A single arginine stands out among the isoleucines, serines and prolines that line one face of a polygalacturonase from the Fagaceae, the beech and oak family. That face is the target of an 87-residue minibinder. The structures and binding effects described here all come from computation, and none has been measured.

The target sequence, possibly one domain of the protein: MAFFPSRTASDIHFENIIMNNVSNPILIDQGYCPNSQCSNQSPSKVKISNVSFKNIKGTSSTKEAVKLICSNGVPCQQVVVADIDLVYKGAGGSATSTSVNVKPTVSGKQNPPACTPKQ

The starting binder, for which no reliable bound pose is predicted: GKVKVRNNVSIDVDKPEDVDAVKKLLKVYAIDKDGKEIEAPLVYDKDSKKKKKATATATLNLKVGKNYKIVFTFDGMTFVKASANVN

This is the structural model for those sequences.
Amino acid sequence: MAFFPSRTASDIHFENIIMNNVSNPILIDQGYCPNSQCSNQSPSKVKISNVSFKNIKGTSSTKEAVKLICSNGVPCQQVVVADIDLVYKGAGGSATSTSVNVKPTVSGKQNPPACTPKQ
Amino acid sequence: GKVKVRNNVSIDVDKPEDVDAVKKLLKVYAIDKDGKEIEAPLVYDKDSKKKKKATATATLNLKVGKNYKIVFTFDGMTFVKASANVN
């Protein structure tokens, strides 16, 4: 079996985007495993760094309009979230922002409000 | 009408030849509201092997007035997803 060393994905930029009723419009998910069929004992995940989401506005079809889920073993770094204005019009209240194992640099307008990272 | 949507992505590698492995594993595509997938051609920086950093530009020709999910996968696993409304 070929061994594939850990890789870093970087230099990923999403700018000047208008969303119209979009599910999970801003998403990082290092641990995504479709149908729960991935091995948890082989955590060779792509490290994520230098990712930006700038000037993104419109509507979200999901309450979690910003969802940044990074792994505990290889936390995301250098994530920028700037000038975000995403409205959730569904039941259950206003849009939310979730961040796990990442401390994004936030600036400008933040709707949903930026999540307070876990200690 | 159609509009070009461009995104960059870079994958660091340990050896120059690993850039060729990245080319096989990295995919970028758009998914329309009906679930139809439109794969982006990836153009790699000619210096990717020299720099040991596979740097790709994904260009998608998307229809104006439509919503798409732009999905980045590596080795079949999604690691970044964002959506766009093309106006």
């Amino acid at each position: 079996m070929a061994f594939f060393p850990s890789r870093t994905a970087s230099d990923i930029h999403f700018e000047n985007i208008i969303m119209n009723n979009v599910s999970n419009p801003i998403l990082i998910d290092q641990g995504y495993c479709p149908n729960s069929q991935c091995s948890n004992q082989s955590p060779s995940k792509v490290k994520i760094s230098n990712v930006s989401f700038k000037n993104i506005k419109g509507t979200s079809s999901t309450k979690e309009a910003v969802k940044l889920i990074c792994s505990n073993g290889v936390p995301c770094q250098q994530v920028v979230v700037a000038d975000i204005d995403l409205v959730y019009k569904g039941a259950g209240g206003s849009a939310t922002s979730t961040s796990v194992n990442v401390k994004p640099t936030v600036s400008g307008k933040q709707n949903p409000p930026a999540c307070t990272p876990k200690q | 009408g159609k509009v070009k949507v461009r995104n960059n992505v870079s994958i660091d590698v340990d050896k120059p030849e690993d850039v060729d492995a990245v080319k096989k594993l990295l995919k970028v595509y758009a998914i329309d509201k009906d679930g139809k997938e439109i794969e982006a051609p990836l153009v790699y920086d000619k210096d990717s092997k020299k720099k040991k950093k596979a740097t790709a530009t994904a260009t998608l020709n998307l229809k104006v007035g439509k919503n798409y999910k732009i999905v980045f996968t590596f080795d079949g696993m999604t690691f970044v997803k964002a959506s766009a409304n093309v106006n």

Every substitution is in the binder, and each candidate is made from and compared with the best design so far.

What do Phe79→Ile and Lys81→Gln, both in strand 7, do for the starting binder? The candidate outperforms it in silico and becomes the best design so far. A defined pose appears, with Ile79 against the target's Val46, while Gln81 rests on the target's Leu27 and forms a backbone hydrogen bond with it, as paired strands do. Neither substitution can be credited alone.

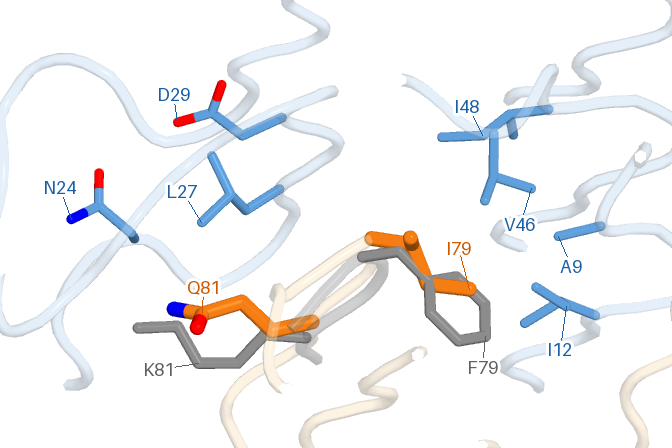
Phe79→Ile and Lys81→Gln near the target's Leu27, Val46 and Ile48, with old side chains gray, new ones orange and target residues blue. Here and below, any dashes link polar atoms that lie close in one sampled model; the text follows the consensus of the predictions, so the two can differ.

How do Met77→Val and Thr78→Lys fare, earlier in the same strand? They are predicted to be harmless, but bring no gain and are not kept. The shorter valine gives up methionine's contacts with the target's Cys38 and Pro43, and position 78 only grazes the target either way. A new hydrogen bond from Gln81 to the backbone of the target's Asn24 may partly compensate.

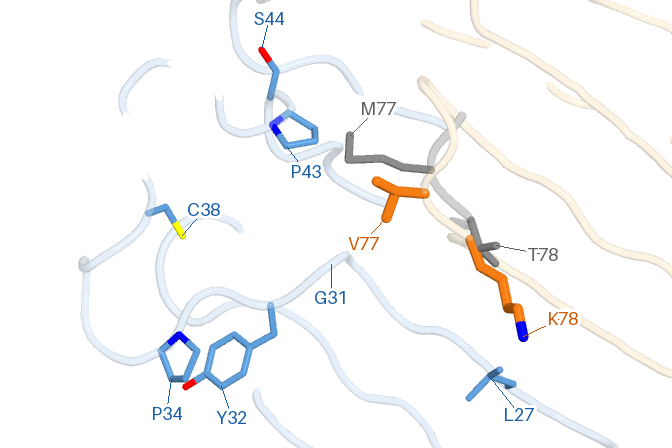
Met77→Val and Thr78→Lys beside the target's Tyr32, Cys38 and Pro43.

What happens with Ile79→Glu alone? It is expected to reduce affinity and is discarded. Isoleucine lay against the target's Val46, whereas glutamate leaves no dependable pose. Burying a negative charge against a nonpolar side chain is the likely cost.

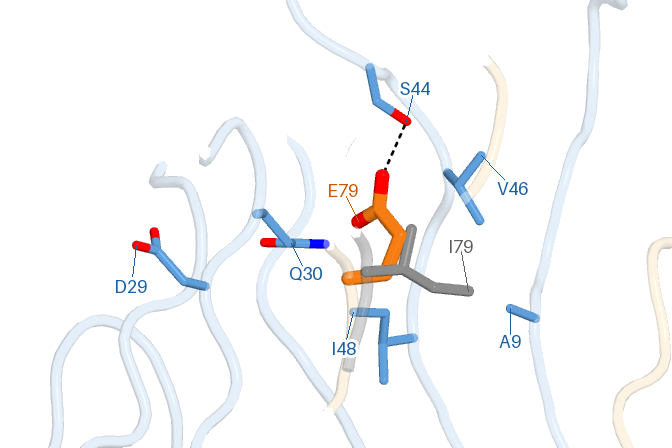
Ile79→Glu among the target's Ala9, Val46 and Ile48.

What about Leu25→Phe in helix 1 with Ala82→Val in strand 7? The pair is predicted to be tolerated, leaving the best design so far in place. Neither residue at 25 holds a contact with the target. Valine at 82 touches the target's Phe14 just as alanine did, so its extra bulk finds no new partner.

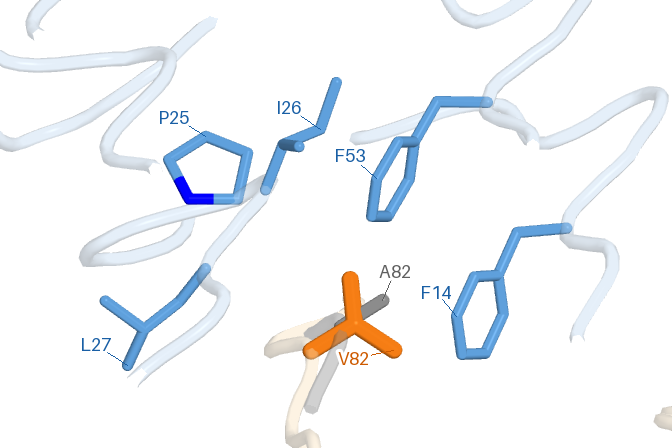
Ala82→Val near the target's Phe14, Ile26 and Phe53.

How does the binder respond to Val9→Ile in strand 1 and Phe74→His in strand 6? Predicted binding is essentially unchanged, and neither is adopted. Isoleucine preserves the nonpolar contact with the target's Ile12. Histidine, a smaller and more polar ring, still meets the target's Val46, though it loses phenylalanine's contact with the target's Arg7.

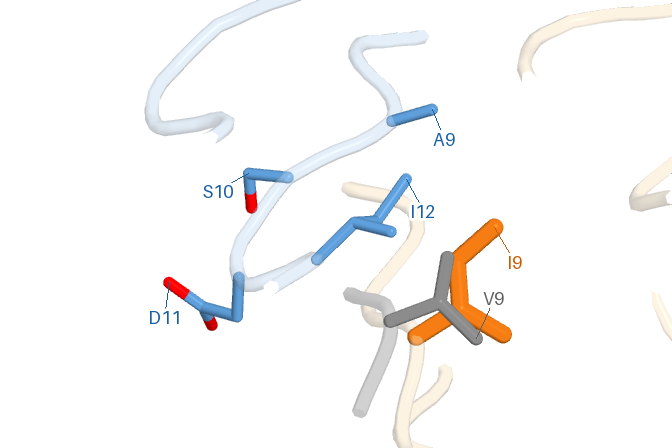
Val9→Ile beside the target's Ala9 and Ile12.

What is the effect of Ile11→Tyr in strand 1 with Asn67→His in strand 6? This candidate underperforms badly in silico and is dropped. Ile11 had nestled against the target's Arg7 and Ala9, while Asn67 only brushed the target's Asn20, and now no credible pose remains. Crowding by the tyrosine ring is plausible, although histidine may share the blame.

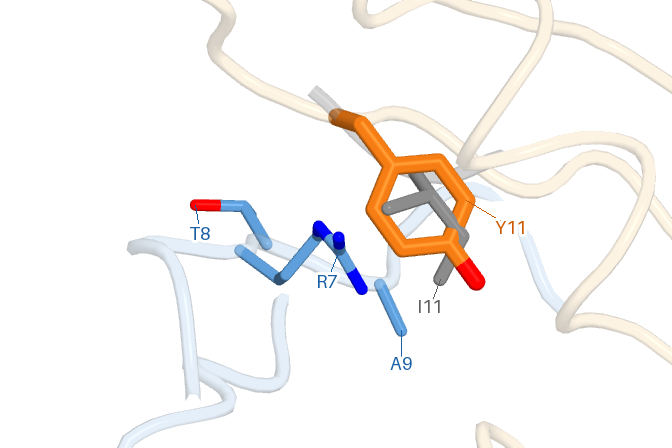
Ile11→Tyr next to the target's Arg7, Thr8 and Ala9.

What does Met77→Tyr do in strand 7? It is expected to enhance affinity and is carried forward. Tyrosine retains methionine's contacts with the target's Cys38 and Pro43, adds Gly31, Cys33 and Ser44, and hydrogen-bonds to the backbone of Gln41. A broad ring with a polar tip seems well suited to this loop. The binder also gains a backbone hydrogen bond from Thr78 to the target's Tyr32, and a salt bridge from Asp18 to the target's Arg7.

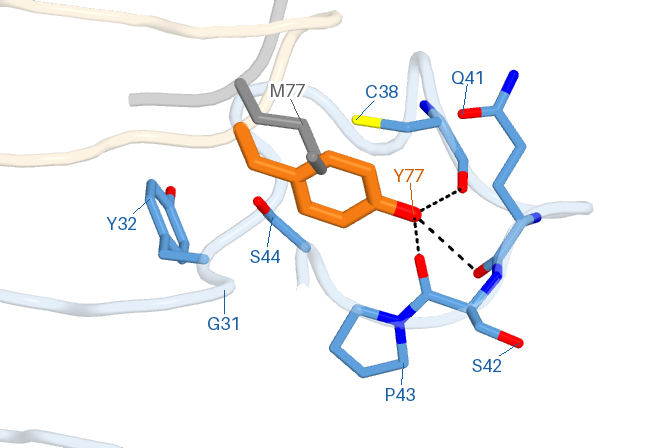
Met77→Tyr among the target's Gly31, Cys38, Gln41, Pro43 and Ser44.

What follows from Tyr77→Met with Gln81→Lys, both reversions in strand 7? The combination is expected to hurt, so it is set aside. Methionine touches only the target's Pro43, and Thr78's backbone bond to the target disappears. Lysine preserves glutamine's contacts with the target's Leu27, which points to the missing ring as the likelier cause.

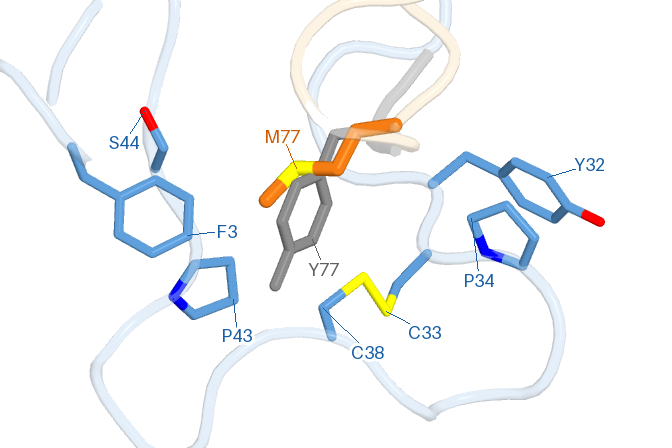
Tyr77→Met near the target's Cys33, Cys38 and Pro43.

How do the neighboring substitutions Ala82→Met and Ser83→Gly perform in strand 7? They are predicted to be highly advantageous, and both are kept. Alanine reached the target's Phe14 and Phe53; methionine also reaches Ile17, Ile26 and Ile56, apparently filling a hydrophobic hollow that the shorter valine could not. Glycine sheds serine's packing against the target's Met19, Val22 and Pro25 but holds the backbone bond to Pro25. The added burial is an appealing explanation, though glycine's share is unknown.

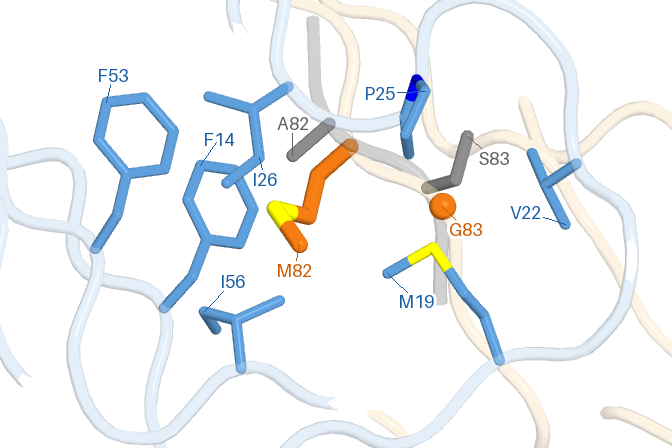
Ala82→Met and Ser83→Gly with the target's Phe14, Pro25, Ile26, Phe53 and Ile56.

What comes of Asn8→Gln in strand 1 and Asp14→Ser in the loop that follows it? The candidate underperforms in silico and goes no further. Position 8 skims the target's Asp11 and Ile12 before and after, while position 14 shifts from a faint contact with the target's Ser6 to one with Arg7. These contacts do not explain the decline.

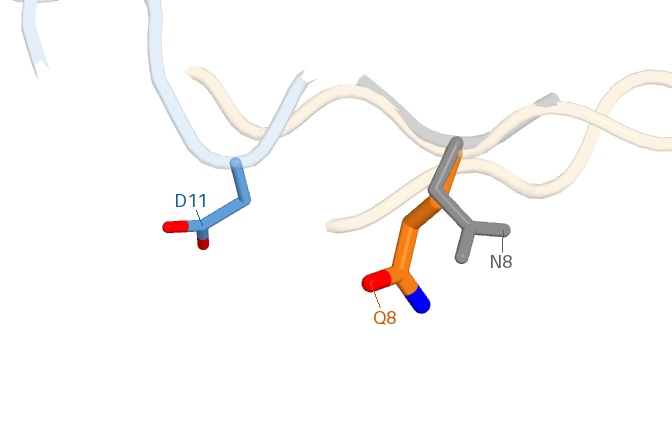
Asn8→Gln beside the target's Asp11.

What if Tyr77→Met is paired with Ile79→Phe in strand 7? This is predicted to be harmful, and both are rejected. Methionine trades tyrosine's contacts with the target's Gly31, Cys33 and Cys38 for one with Lys45. Phenylalanine keeps the target's Ala9 and Ile48, adding Val46 and a backbone bond to Asp29, but the binder's Val80 loses the target's Ile28 and Phe53. Gains at one position may thus come at a neighbor's expense.

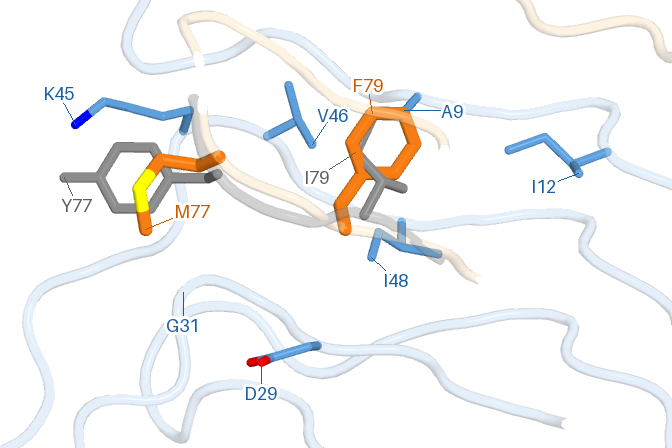
Tyr77→Met and Ile79→Phe near the target's Ala9, Asp29, Lys45, Val46 and Ile48.

How do Asn7→Phe in strand 1 and Lys53→Val in strand 5 affect the design? They are expected to reduce affinity sharply and are not retained. Phenylalanine settles on the target's Ile12, where asparagine had only faint contacts nearby, but valine cannot replace lysine's salt bridge to the target's Asp11. The backbone bond to the target's Ser10 also passes from binder Ser10 to Asn8, suggesting that strand 1 has slipped out of register.

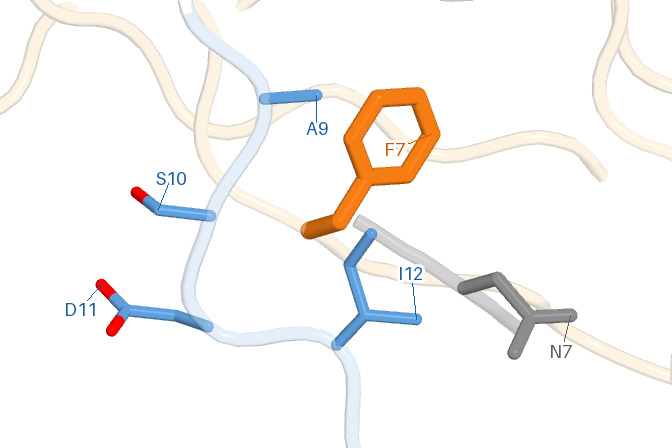
Asn7→Phe near the target's Ser10, Asp11 and Ile12, with the old binder laid onto the new pose.

What does Phe74→Ile do by itself in strand 6? It is predicted to be very damaging, so phenylalanine stays. Isoleucine still touches the target's Val46 and adds Phe4, yet binder Tyr77 loses the target's Cys38, and binder Ile79 loses Ala9 and Ile48. A flat ring at 74 may brace these strand 7 residues, which would fit the earlier tolerance of histidine.

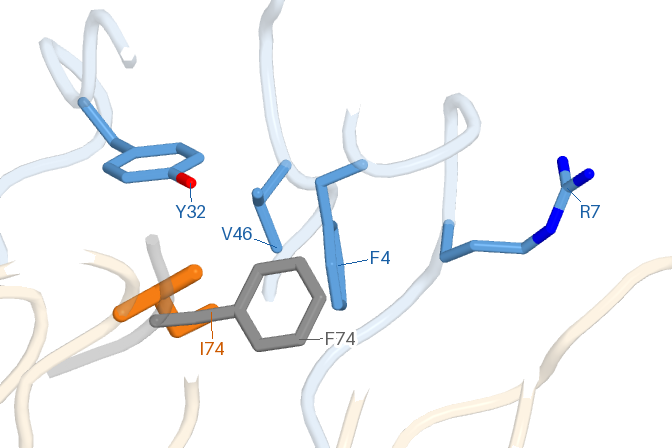
Phe74→Ile among the target's Phe4, Arg7 and Val46.

What is the result of Val9→Asp in strand 1 with Asp14→Ala in the following loop? The pair is expected to hurt severely and is abandoned. No convincing pose survives. Valine had covered the target's Ile12, while Asp14 merely grazed the target's Ser6. A charge facing that isoleucine is the natural suspect, though the alanine is not cleared.

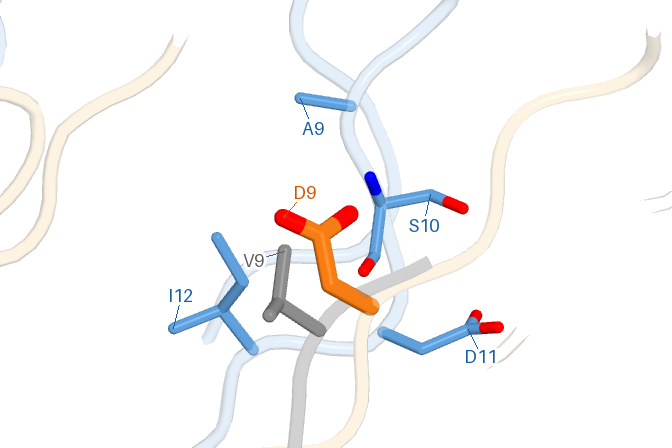
Val9→Asp near the target's Asp11 and Ile12, with the variant laid onto the earlier design's pose.

How do Asp12→Glu in strand 1 and the nearby Asp14→Asn compare with the best design so far? The candidate underperforms by a wide margin in silico and is not pursued. Glutamate keeps the backbone bond to the target's Thr8 and also packs against it, while position 14 remains in light contact with the target's Ser6. Nothing here accounts for so large a drop, although the loss of charge at 14 is one possibility.

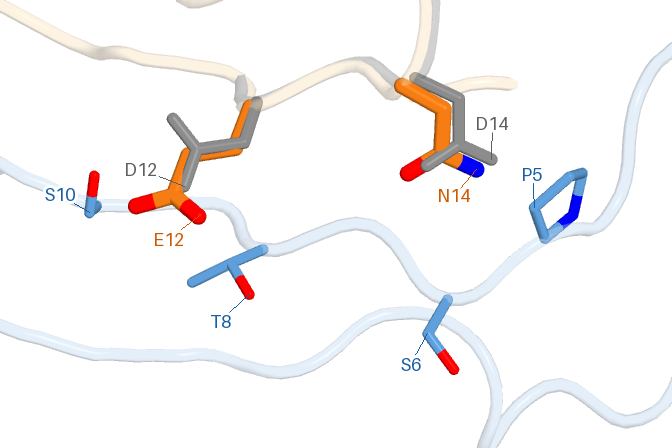
Asp12→Glu and Asp14→Asn beside the target's Ser6, Thr8 and Ser10.

What happens when Phe74→Leu in strand 6 accompanies Tyr77→Arg in strand 7? Together they are predicted to be very harmful, and neither is kept. Leucine scarcely reaches the target's Val46, on which phenylalanine rested. Arginine skims the target's Tyr32, Cys33 and Pro34 instead of packing on Gly31, Cys33 and Cys38. Neither side chain seems able to stand in for the ring it replaces.

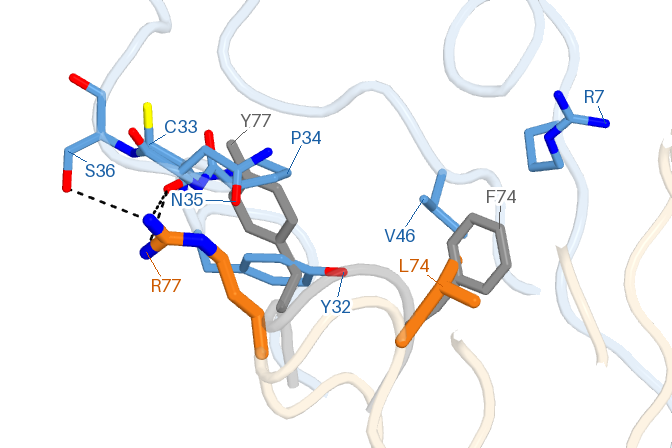
Phe74→Leu and Tyr77→Arg near the target's Tyr32, Cys33, Pro34 and Val46.

What about Val13→Ile, just past strand 1, with Lys53→Gly in strand 5? A steep reduction in affinity is expected, and the candidate is discarded. The binder no longer finds a reliable pose. Val13 had no lasting target contact, whereas Lys53 paired with the target's Asp11. Losing that salt bridge is a reasonable explanation, though glycine could also loosen the strand and isoleucine's role is untested.

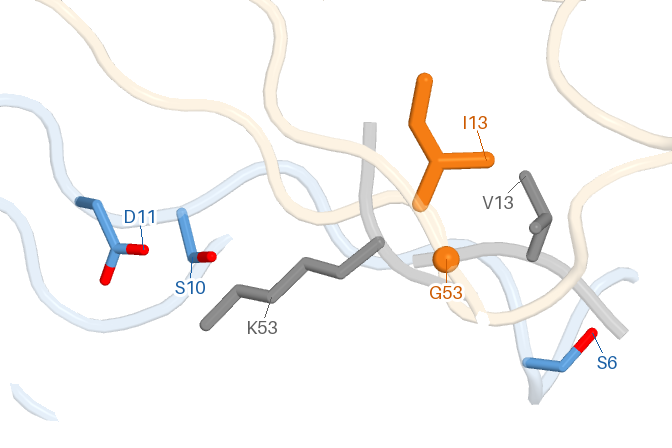
Val13→Ile and Lys53→Gly near the target's Ser6 and Asp11, with the variant laid onto the earlier design's pose.

How does Asp12→Glu in strand 1 fare alongside Ser48→Asp in a loop? This pairing is predicted to be helpful and becomes the best design so far. The longer glutamate keeps the backbone bond to the target's Thr8, packs against it and adds a hydrogen bond to the target's Ser10. Position 48 has no steady target contact in either form, though it could act indirectly. The result suggests that Asp14→Asn was the liability when glutamate appeared before.

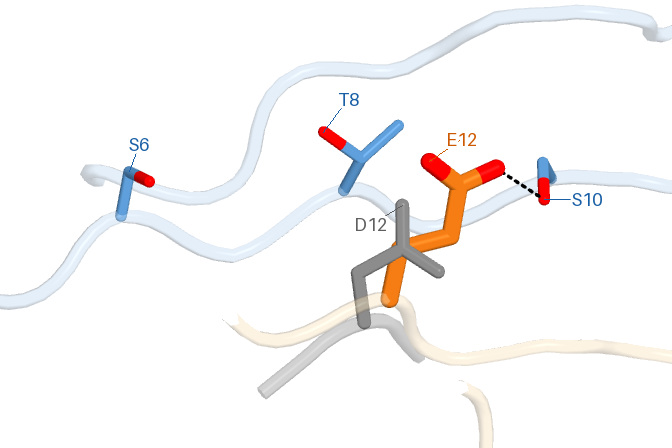
Asp12→Glu beside the target's Thr8 and Ser10.

What do Phe72→Ile in strand 6 and Ile79→Leu in strand 7 do? They are predicted to be strongly damaging and are left out. Isoleucine at 72 keeps the target's Ile12 but loses Phe14. Leucine keeps the target's Ile48 and exchanges Ala9 for Val46 and a backbone bond to Asp29. Binder Val80 also loses the target's Ile28, and Asp18 loses its salt bridge, so side-chain shape appears to matter even when nonpolar character is preserved.

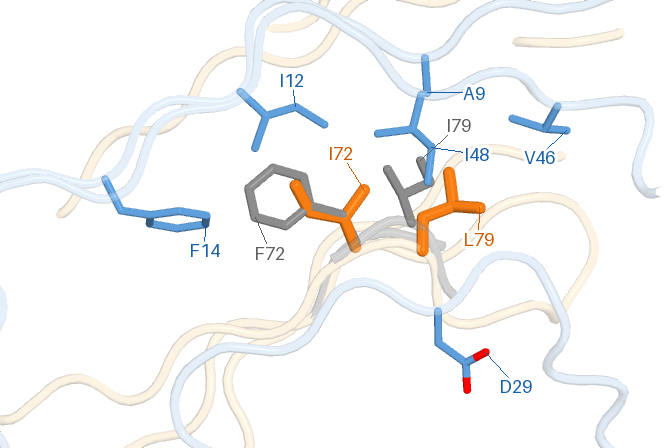
Phe72→Ile and Ile79→Leu among the target's Ala9, Ile12, Phe14, Val46 and Ile48.

The best design overall carries Asp12→Glu, Ser48→Asp, Met77→Tyr, Phe79→Ile, Lys81→Gln, Ala82→Met and Ser83→Gly. It far outperforms the starting binder in silico, and its interface is predicted with confidence.

Its sequence: GKVKVRNNVSIEVDKPEDVDAVKKLLKVYAIDKDGKEIEAPLVYDKDDKKKKKATATATLNLKVGKNYKIVFTFDGYTIVQMGANVN

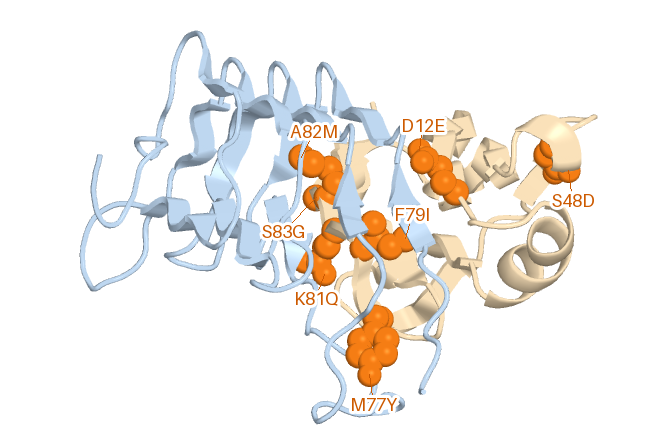
The whole final complex, with the target pale blue, the binder pale orange and side chains that differ from the start as orange spheres.

Against this target, the predictions favor a binder that pairs backbones along two strands: binder residues 10 and 12 with the target's Ser10 and Thr8, and binder residues 78, 81, 83 and 85 with the target's Tyr32, Leu27, Pro25 and Ile18. Between these strands they favor nonpolar packing, with valine or isoleucine at binder position 9, isoleucine at 11 and 79, phenylalanine at 72 and valine at 80. A long methionine at 82, beside glycine at 83, reaches the hollow around the target's Phe14 and Phe53. Aromatic rings are preferred at binder position 74, over the target's Val46, and at 77, where tyrosine lies against the target's cysteine-bearing loop.

Around the edge, the favored design matches the target's Asp11 with binder Lys53 and its Arg7 with binder Asp18, and has glutamate at 12 and aspartate at 14. The predictions argue most directly against glutamate at 79 and isoleucine at 74. With less certainty, because the substitutions came in pairs, they also discourage a charge at 9, a bulky ring at 11, a smaller side chain at 72, and replacing Asp14 or Lys53.